Biochemist: The target is a DALR anticodon-binding domain-containing protein from Ichthyocystis, possibly just one domain of it: PTSRVLLVHIAEFPDVLKKCSEELSPHALTHYLKELAAVFHGFYNAERVLSDDSIMRSIRMRIVMTTQQVLRTGFKILGISAPKQM

The starting binder is a nanobody: QVQLQESGGGLVQAGGSLRLSCAASGGDISLYNMGWFRQAPGKEREFVAASRRGGVGTYYADSVRGRFTISRDNAKNTVYLEMNSLKPEDTAVYYCAAVRRFSDNLDSLSEYDFWGQGTQVTVSS

This is the structural model for those sequences.
């Protein structure tokens, strides 16, 4: 549920970068990253210690790592260093 | 492709309330940004309210802020517009709209790919 929304949002990153490059405008990227962080926060809080199989835990960890990489890359493009926990 | 059908319009006295529904089919609204627009006779279609997917923001035109509330029921695949303290100038055809891609400007008509047929709201004085 929250993972589906997060994955859809992550998938938009290349298009957002293309738009920012073509328009020479960081506003779309800034807004995108703010929303990605908010959606990620909701996803991360939903990952309570619940009985899940190891495959699902591995998939969720991959999603976490991918999200953190997108945030890190996006903030670096904006000239801002992102903390790991972002 | 997602298809949208508005309902709940009608005639209401000034100061009254009305709730519009936008039922979606062919797509899961939890993955879409959703908006409400309206068009009064002889005027351009204008932004009313928007709800970002993921629960990360709601936005309102200044003319309706504090009176209208956009909400979602993902289980029913439906978006609502609750309209309170209605005024004659709120009289219009109300349209539901949806888009899946990220947009930093959800108050613009051009950002939305899918539109409903509209439902008439008439506010009498």
């Amino acid at each position: 549920p929250t993972s589906r929304v997060l994955l859809v949002h992550i998938a938009e990153f290349p298009d957002v970068l293309k738009k920012c490059s073509e328009e020479l405008s960081p506003h779309a990227l800034t807004h995108y990253l703010k929303e990605l962080a908010a959606v990620f926060h909701g996803f991360y809080n939903a990952e309570r210690v619940l009985s899940d199989d190891s495959i699902m835990r591995s998939i969720r960890m991959r999603i976490v790592m991918t999200t953190q990489q997108v945030l890190r890359t996006g903030f670096k493009i904006l000239g801002i260093s992102a903390p790991k926990q972002m | 492709q997602v298809q949208l059908q508005e309902s709940g319009g009608g005639l209401v006295q000034a100061g009254g309330s009305l709730r519009l529904s936008c039922a979606a089919s062919g797509g899961d609204i939890s993955l879409y940004n959703m908006g409400w627009f309206r068009q009064a006779p002889g005027k351009e279609r204008e932004f009313v309210a928007a709800s970002r997917r993921g629960g990360v923001g709601t936005y309102y035109a200044d003319s309706v802020r504090g009176r209208f509330t956009i909400s979602r029921d993902n289980a029913k695949n439906t978006v609502y517009l609750e309209m309170n303290s209605l005024k004659p100038e709120d009289t219009a055809v109300y349209y539901c709209a949806a888009v899946r891609r990220f947009s930093d400007n959800l108050d613009s008509l051009s950002e939305y790919d899918f539109w409903g047929q509209g439902t008439q709201v008439t506010v009498s004085s």

Where does it sit?

Structural biologist: On a mostly helical surface. Binder L31 covers target R4, V5 and V8, while F102 lies among target H9, E12, V16, H31, Y32 and E35. Binder D28, R52 and D104 form salt bridges with target R4, E35 and K19, respectively. Structures and effects here are computed, not measured, with each outcome resting on a score for the predicted interface.

Biochemist: Binder S30, in CDR1, only grazes target V5. What does S30→I do?

Structural biologist: It is predicted to be neutral, so serine stays. Isoleucine reaches target P1 and V5, but binder L31 loses target V8, perhaps cancelling the gain.

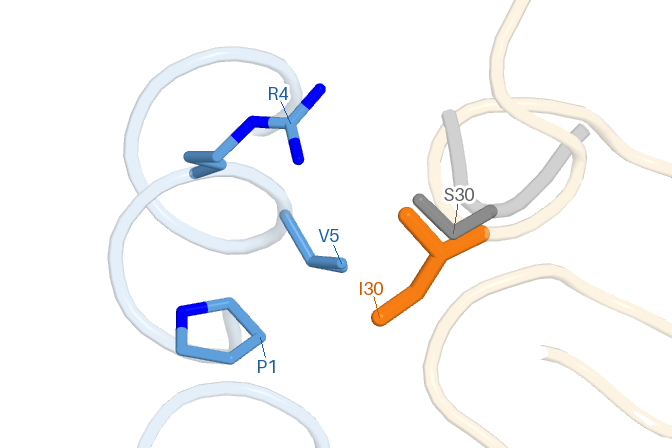
S30→I beside target P1, R4 and V5, with the old side chain gray, the new orange and target residues blue. Throughout, dashed lines are the polar contacts of just the one model drawn; the text follows the consensus of the predictions, so the two can differ.

Biochemist: What about R53→N, R101→W, F102→I and D104→G together? Besides the F102 and D104 contacts, this involves R53 against target V5 and R101 near target E12.

Structural biologist: The mutant is far inferior by the score and cannot be placed reliably. Losing the ring and a salt bridge may matter, but no replacement is isolated.

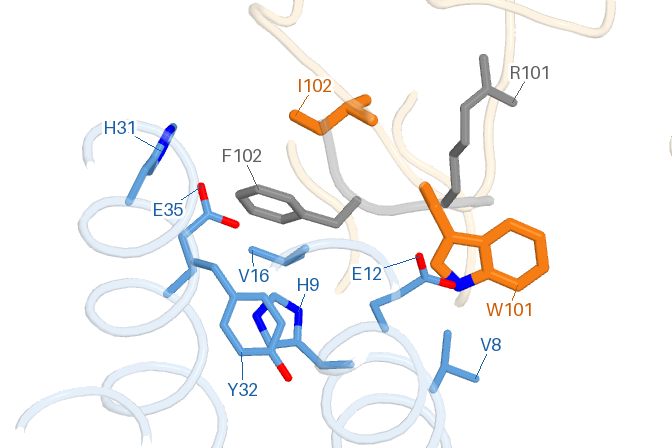
F102→I and R101→W, overlaid on the earlier pose, near target H9, E12 and Y32.

Biochemist: And F102→W alone, where CDR3 meets target V16 and Y32?

Structural biologist: That is predicted to be beneficial and becomes the working design. Tryptophan keeps most of the packing, adds target A28, and makes a hydrogen bond to target E35 and a backbone one with E12. Its larger ring probably fills the site better while supplying a donor that phenylalanine lacks.

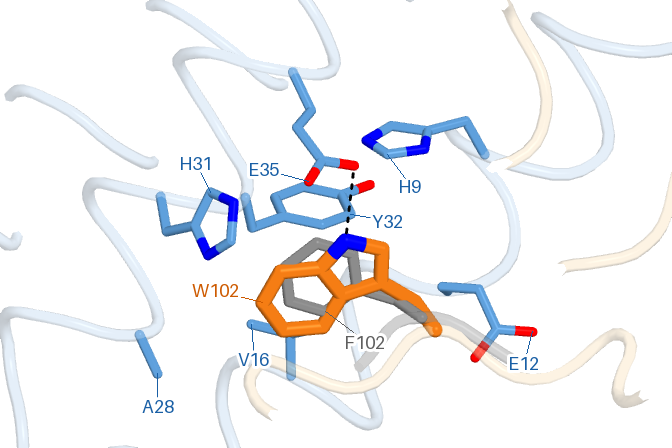
F102→W among target H9, E12, A28, Y32 and E35.

Biochemist: With target E12 and E35 touching that ring, how does W102→K fare?

Structural biologist: It is predicted to be strongly deleterious, leaving no dependable pose. Complementary charge apparently cannot substitute for a broad aromatic surface.

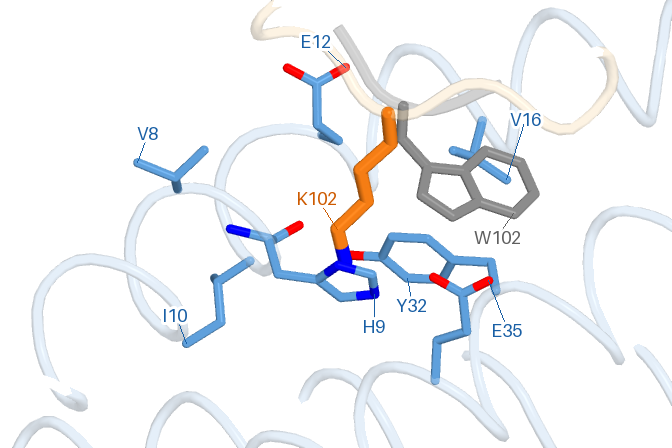
W102→K, overlaid on the earlier pose, near target E12, Y32 and E35.

Biochemist: Take S30→T, R52→T, Y59→L and D104→Y. On the target, S30 grazes V5, R52 pairs with E35, Y59 skims H31 and E35, and D104 now touches A28 and hydrogen-bonds to H31.

Structural biologist: By the score, this is far inferior. T52 touches target E35 without a salt bridge, and Y104 lies against target H27 and H31 without the hydrogen bond. Those polar losses are plausible causes, though the replacements cannot be separated.

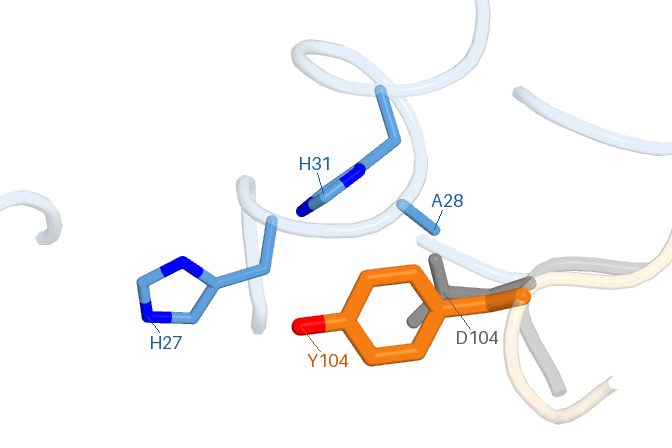
D104→Y beside target H27, A28 and H31.

Biochemist: R53, in CDR2, now rests on target V8. What about R53→Y?

Structural biologist: It is inferior by the score. Tyrosine contacts target V5 and hydrogen-bonds to target H9, but neither it nor binder R100 covers target V8, which may outweigh the gain.

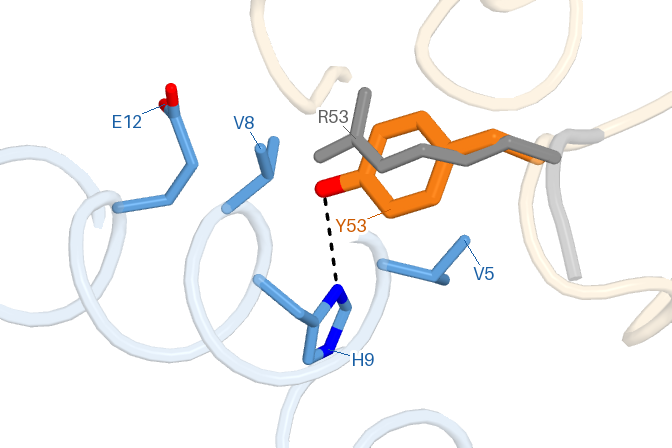
R53→Y near target V5, V8 and H9.

Biochemist: And L31→I, over target R4, V5 and V8?

Structural biologist: The prediction is neutral, and leucine remains. Its isomer touches the same residues, so either shape seems acceptable.

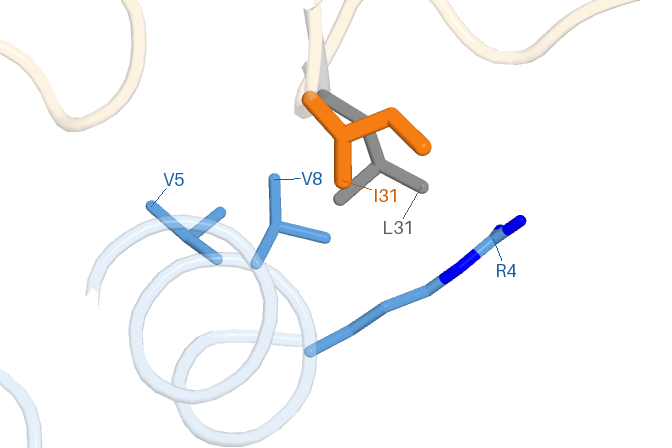
L31→I beside target R4, V5 and V8.

Biochemist: G54 hardly reaches target V5. What happens with G54→L?

Structural biologist: A strongly deleterious effect is predicted, and the placement becomes uncertain. Leucine may be too bulky for this part of CDR2.

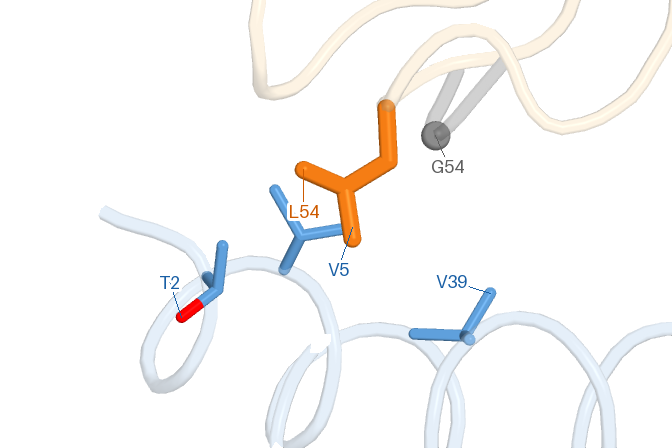
G54→L near target T2, V5 and V39.

Biochemist: R101 only brushes target E12. How about R101→K?

Structural biologist: It is level by the score and is not kept. Lysine forms a salt bridge with target D15, perhaps too exposed to water to add much.

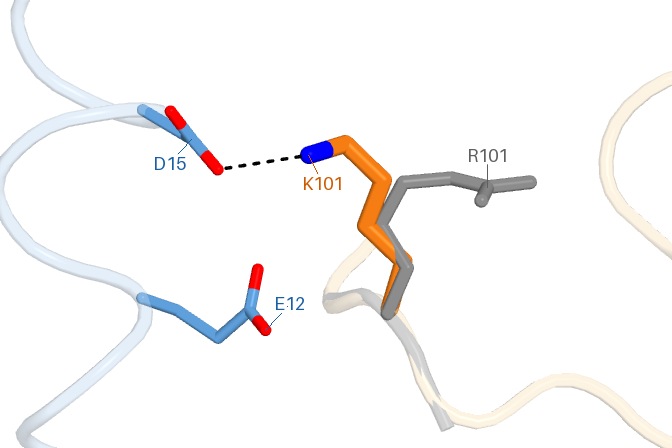
R101→K with target E12 and D15.

Biochemist: What of Y59→N, where the ring skims target H31 and E35?

Structural biologist: This mutant is superior by the score, so N59 joins W102 in the working design. Asparagine has no stable target contact, and the contacts do not explain the gain.

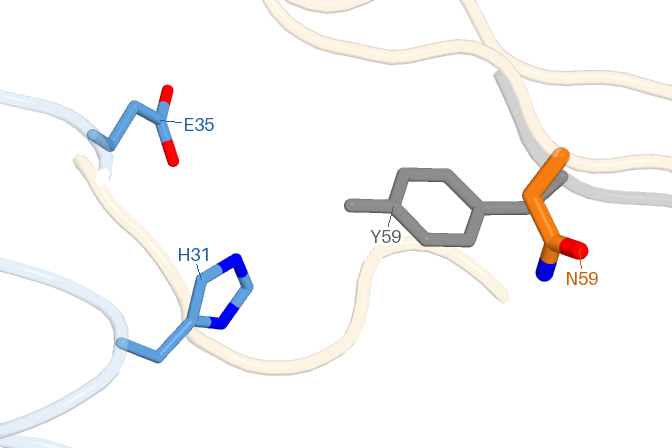
Y59→N near target H31 and E35.

Biochemist: In that background, R53 still rests on target V8. What does R53→Y do here?

Structural biologist: It is predicted to be neutral, and arginine stays. Tyrosine again meets target V5 and H9, but now covers V8 too, and binder R100 keeps its contact. That may be why the penalty disappears.

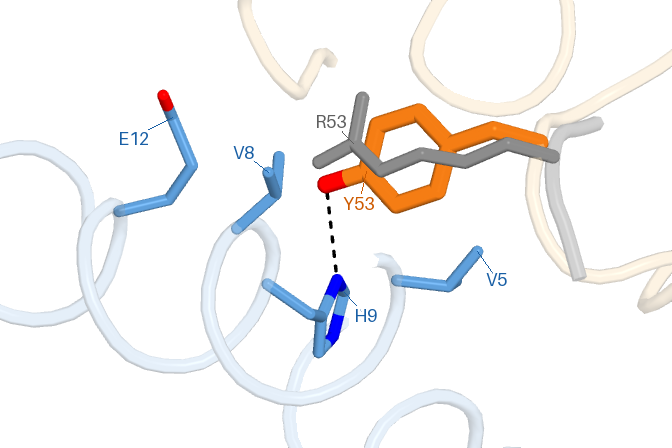
R53→Y beside target V5, V8, H9 and E12.

Biochemist: Consider S30→P, G54→Y, V56→I and R101→A. V56 leans on target E35, while the others just brush target V5 or E12.

Structural biologist: Together they are far inferior by the score, with no trustworthy pose. Bulk at binder position 54 is a suspect, as is proline's constraint on the backbone.

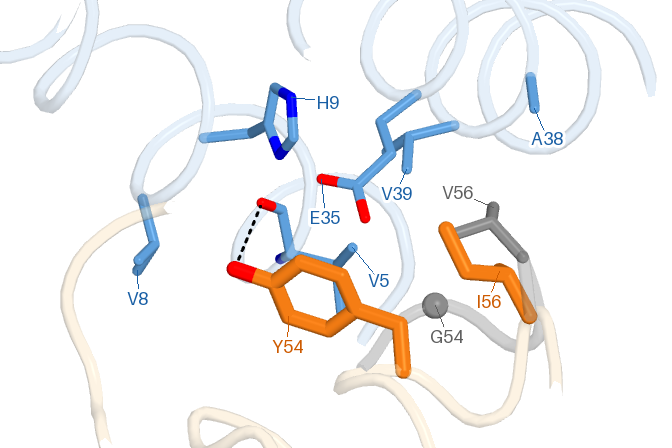
V56→I and G54→Y near target V5, E35, A38 and V39.

Biochemist: And S30→T, R52→P, R53→L and R101→F? R52 pairs with target E35, R53 touches target V8, and the other two make marginal contact.

Structural biologist: The set is predicted to be severely deleterious and has no clear placement. Proline removes the charge facing target E35 and could distort CDR2, though the others may contribute.

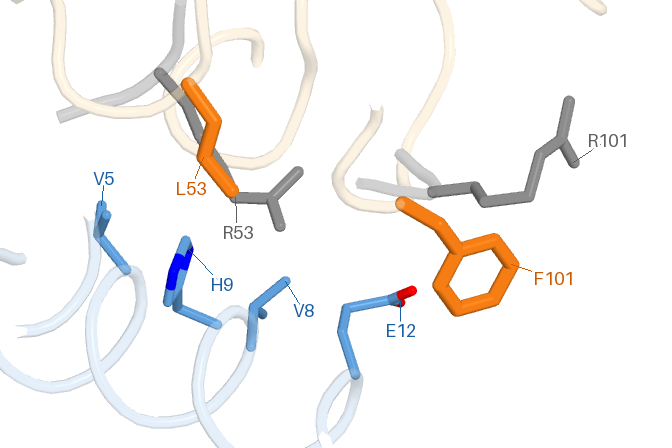
R53→L and R101→F, overlaid on the earlier pose, near target V8 and E12.

Biochemist: How does L31→Y fare against target R4, V5 and V8?

Structural biologist: It is predicted to be deleterious. Tyrosine keeps target R4 and V5, but both it and binder R100 lose target V8. A compact aliphatic side chain seems to fit better.

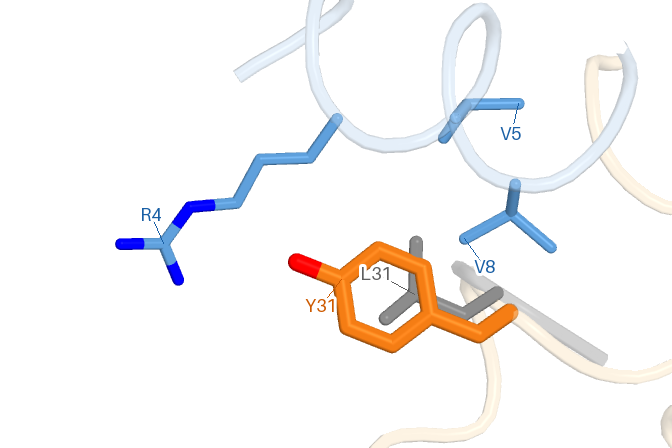
L31→Y beside target R4, V5 and V8.

Biochemist: What about S30→I, L31→I, R53→Y and G54→T? L31 and R53 share target V8, while S30 and G54 graze target V5.

Structural biologist: The combination is superior by the score, and all four enter the working design. I30 covers target P1 and V5, and I31 target R4 and V8. Y53 spans target V5, V8 and H9, hydrogen-bonding to the histidine. T54 nestles against target H9, E35 and V39 and hydrogen-bonds to the glutamate, suggesting that a small polar side chain fits where leucine does not. The other three bring no gain singly, but T54 never appears alone, so the credit belongs to the set.

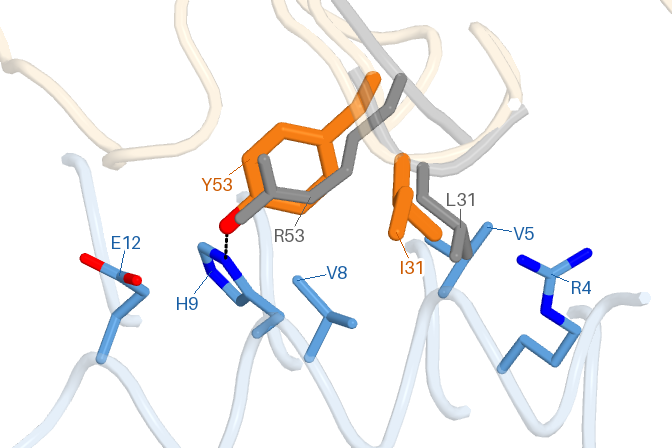
R53→Y and L31→I with target R4, V5, V8 and H9.

Biochemist: Then Y53→T, replacing the ring across target V5, V8 and H9?

Structural biologist: That is far inferior by the score. Threonine scarcely reaches target V5, and binder W102 loses its backbone hydrogen bond with target E12 and its packing against target E35. The tyrosine may help seat the neighbouring loop.

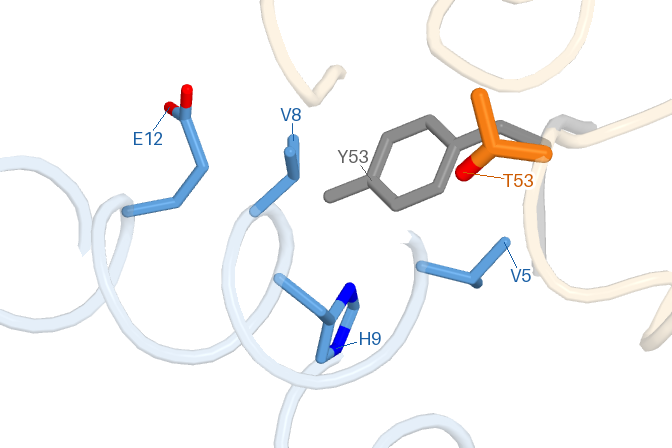
Y53→T near target V5, V8 and H9.

Biochemist: How about I30→V, R52→K, W102→G and S103→Y? On the target, I30 covers P1 and V5, R52 pairs with E35, W102 fills the site by Y32, and S103 brushes K19.

Structural biologist: They are predicted to be highly deleterious, with no reliable pose. Removing the tryptophan is the likeliest cause, given the result with lysine there.

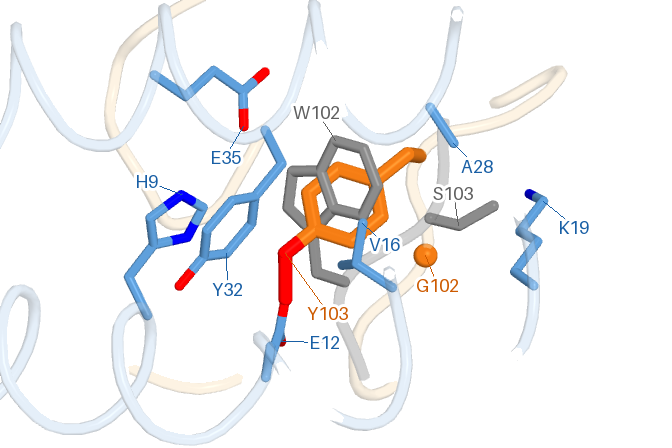
W102→G and S103→Y near target E12, K19 and Y32.

Biochemist: And R52→Q alone, at the salt bridge with target E35?

Structural biologist: By the score it is inferior. Glutamine hardly meets target E35, and binder D104 loses its hydrogen bond to target H31. The charge pair probably steadies this region.

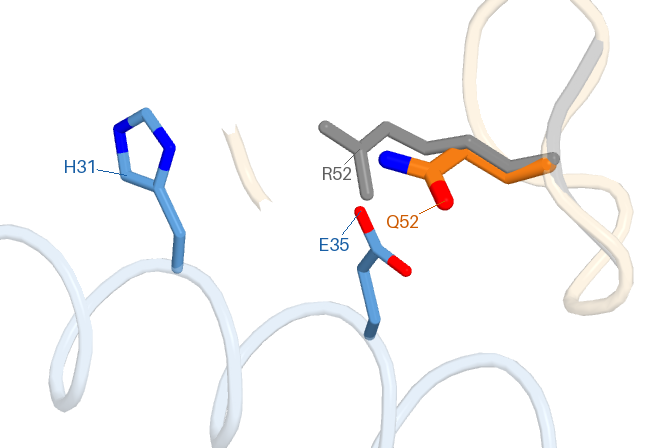
R52→Q beside target H31 and E35.

Biochemist: Which design is best overall?

Structural biologist: The one carrying S30→I, L31→I, R53→Y, G54→T, Y59→N and F102→W. It is far superior to the start by the score, with a confidently predicted interface: QVQLQESGGGLVQAGGSLRLSCAASGGDIIIYNMGWFRQAPGKEREFVAASRYTGVGTNYADSVRGRFTISRDNAKNTVYLEMNSLKPEDTAVYYCAAVRRWSDNLDSLSEYDFWGQGTQVTVSS

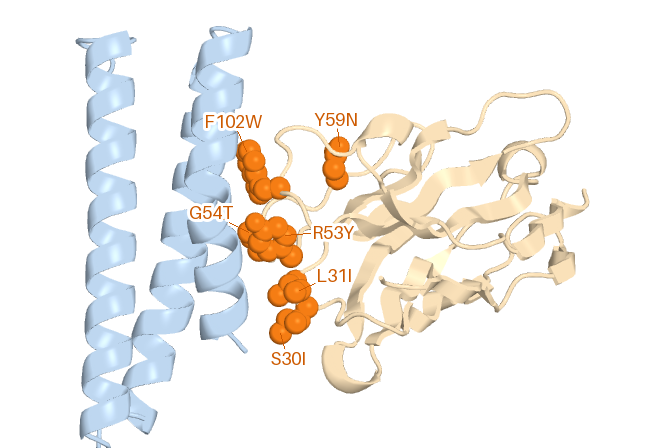
The final complex, target pale blue and binder pale orange, with side chains that differ from the start as orange spheres.

Biochemist: So what does this target want from a binder?

Structural biologist: The predictions favor tryptophan at binder position 102, combining broad packing with a hydrogen bond to target E35, and arginine at 52 to pair with that same glutamate. They favor aliphatic residues at 30 and 31 around target V5 and V8, as a set with tyrosine at 53 and threonine at 54. Asparagine is preferred to tyrosine at 59, for unclear reasons. Binder D28, R100 and D104 make polar contacts with target R4, E12 and H31, though none is varied alone.

The predictions argue against losing the ring at binder position 102 or the charge at 52, shrinking Y53, or placing bulky side chains at 54 or tyrosine at 31.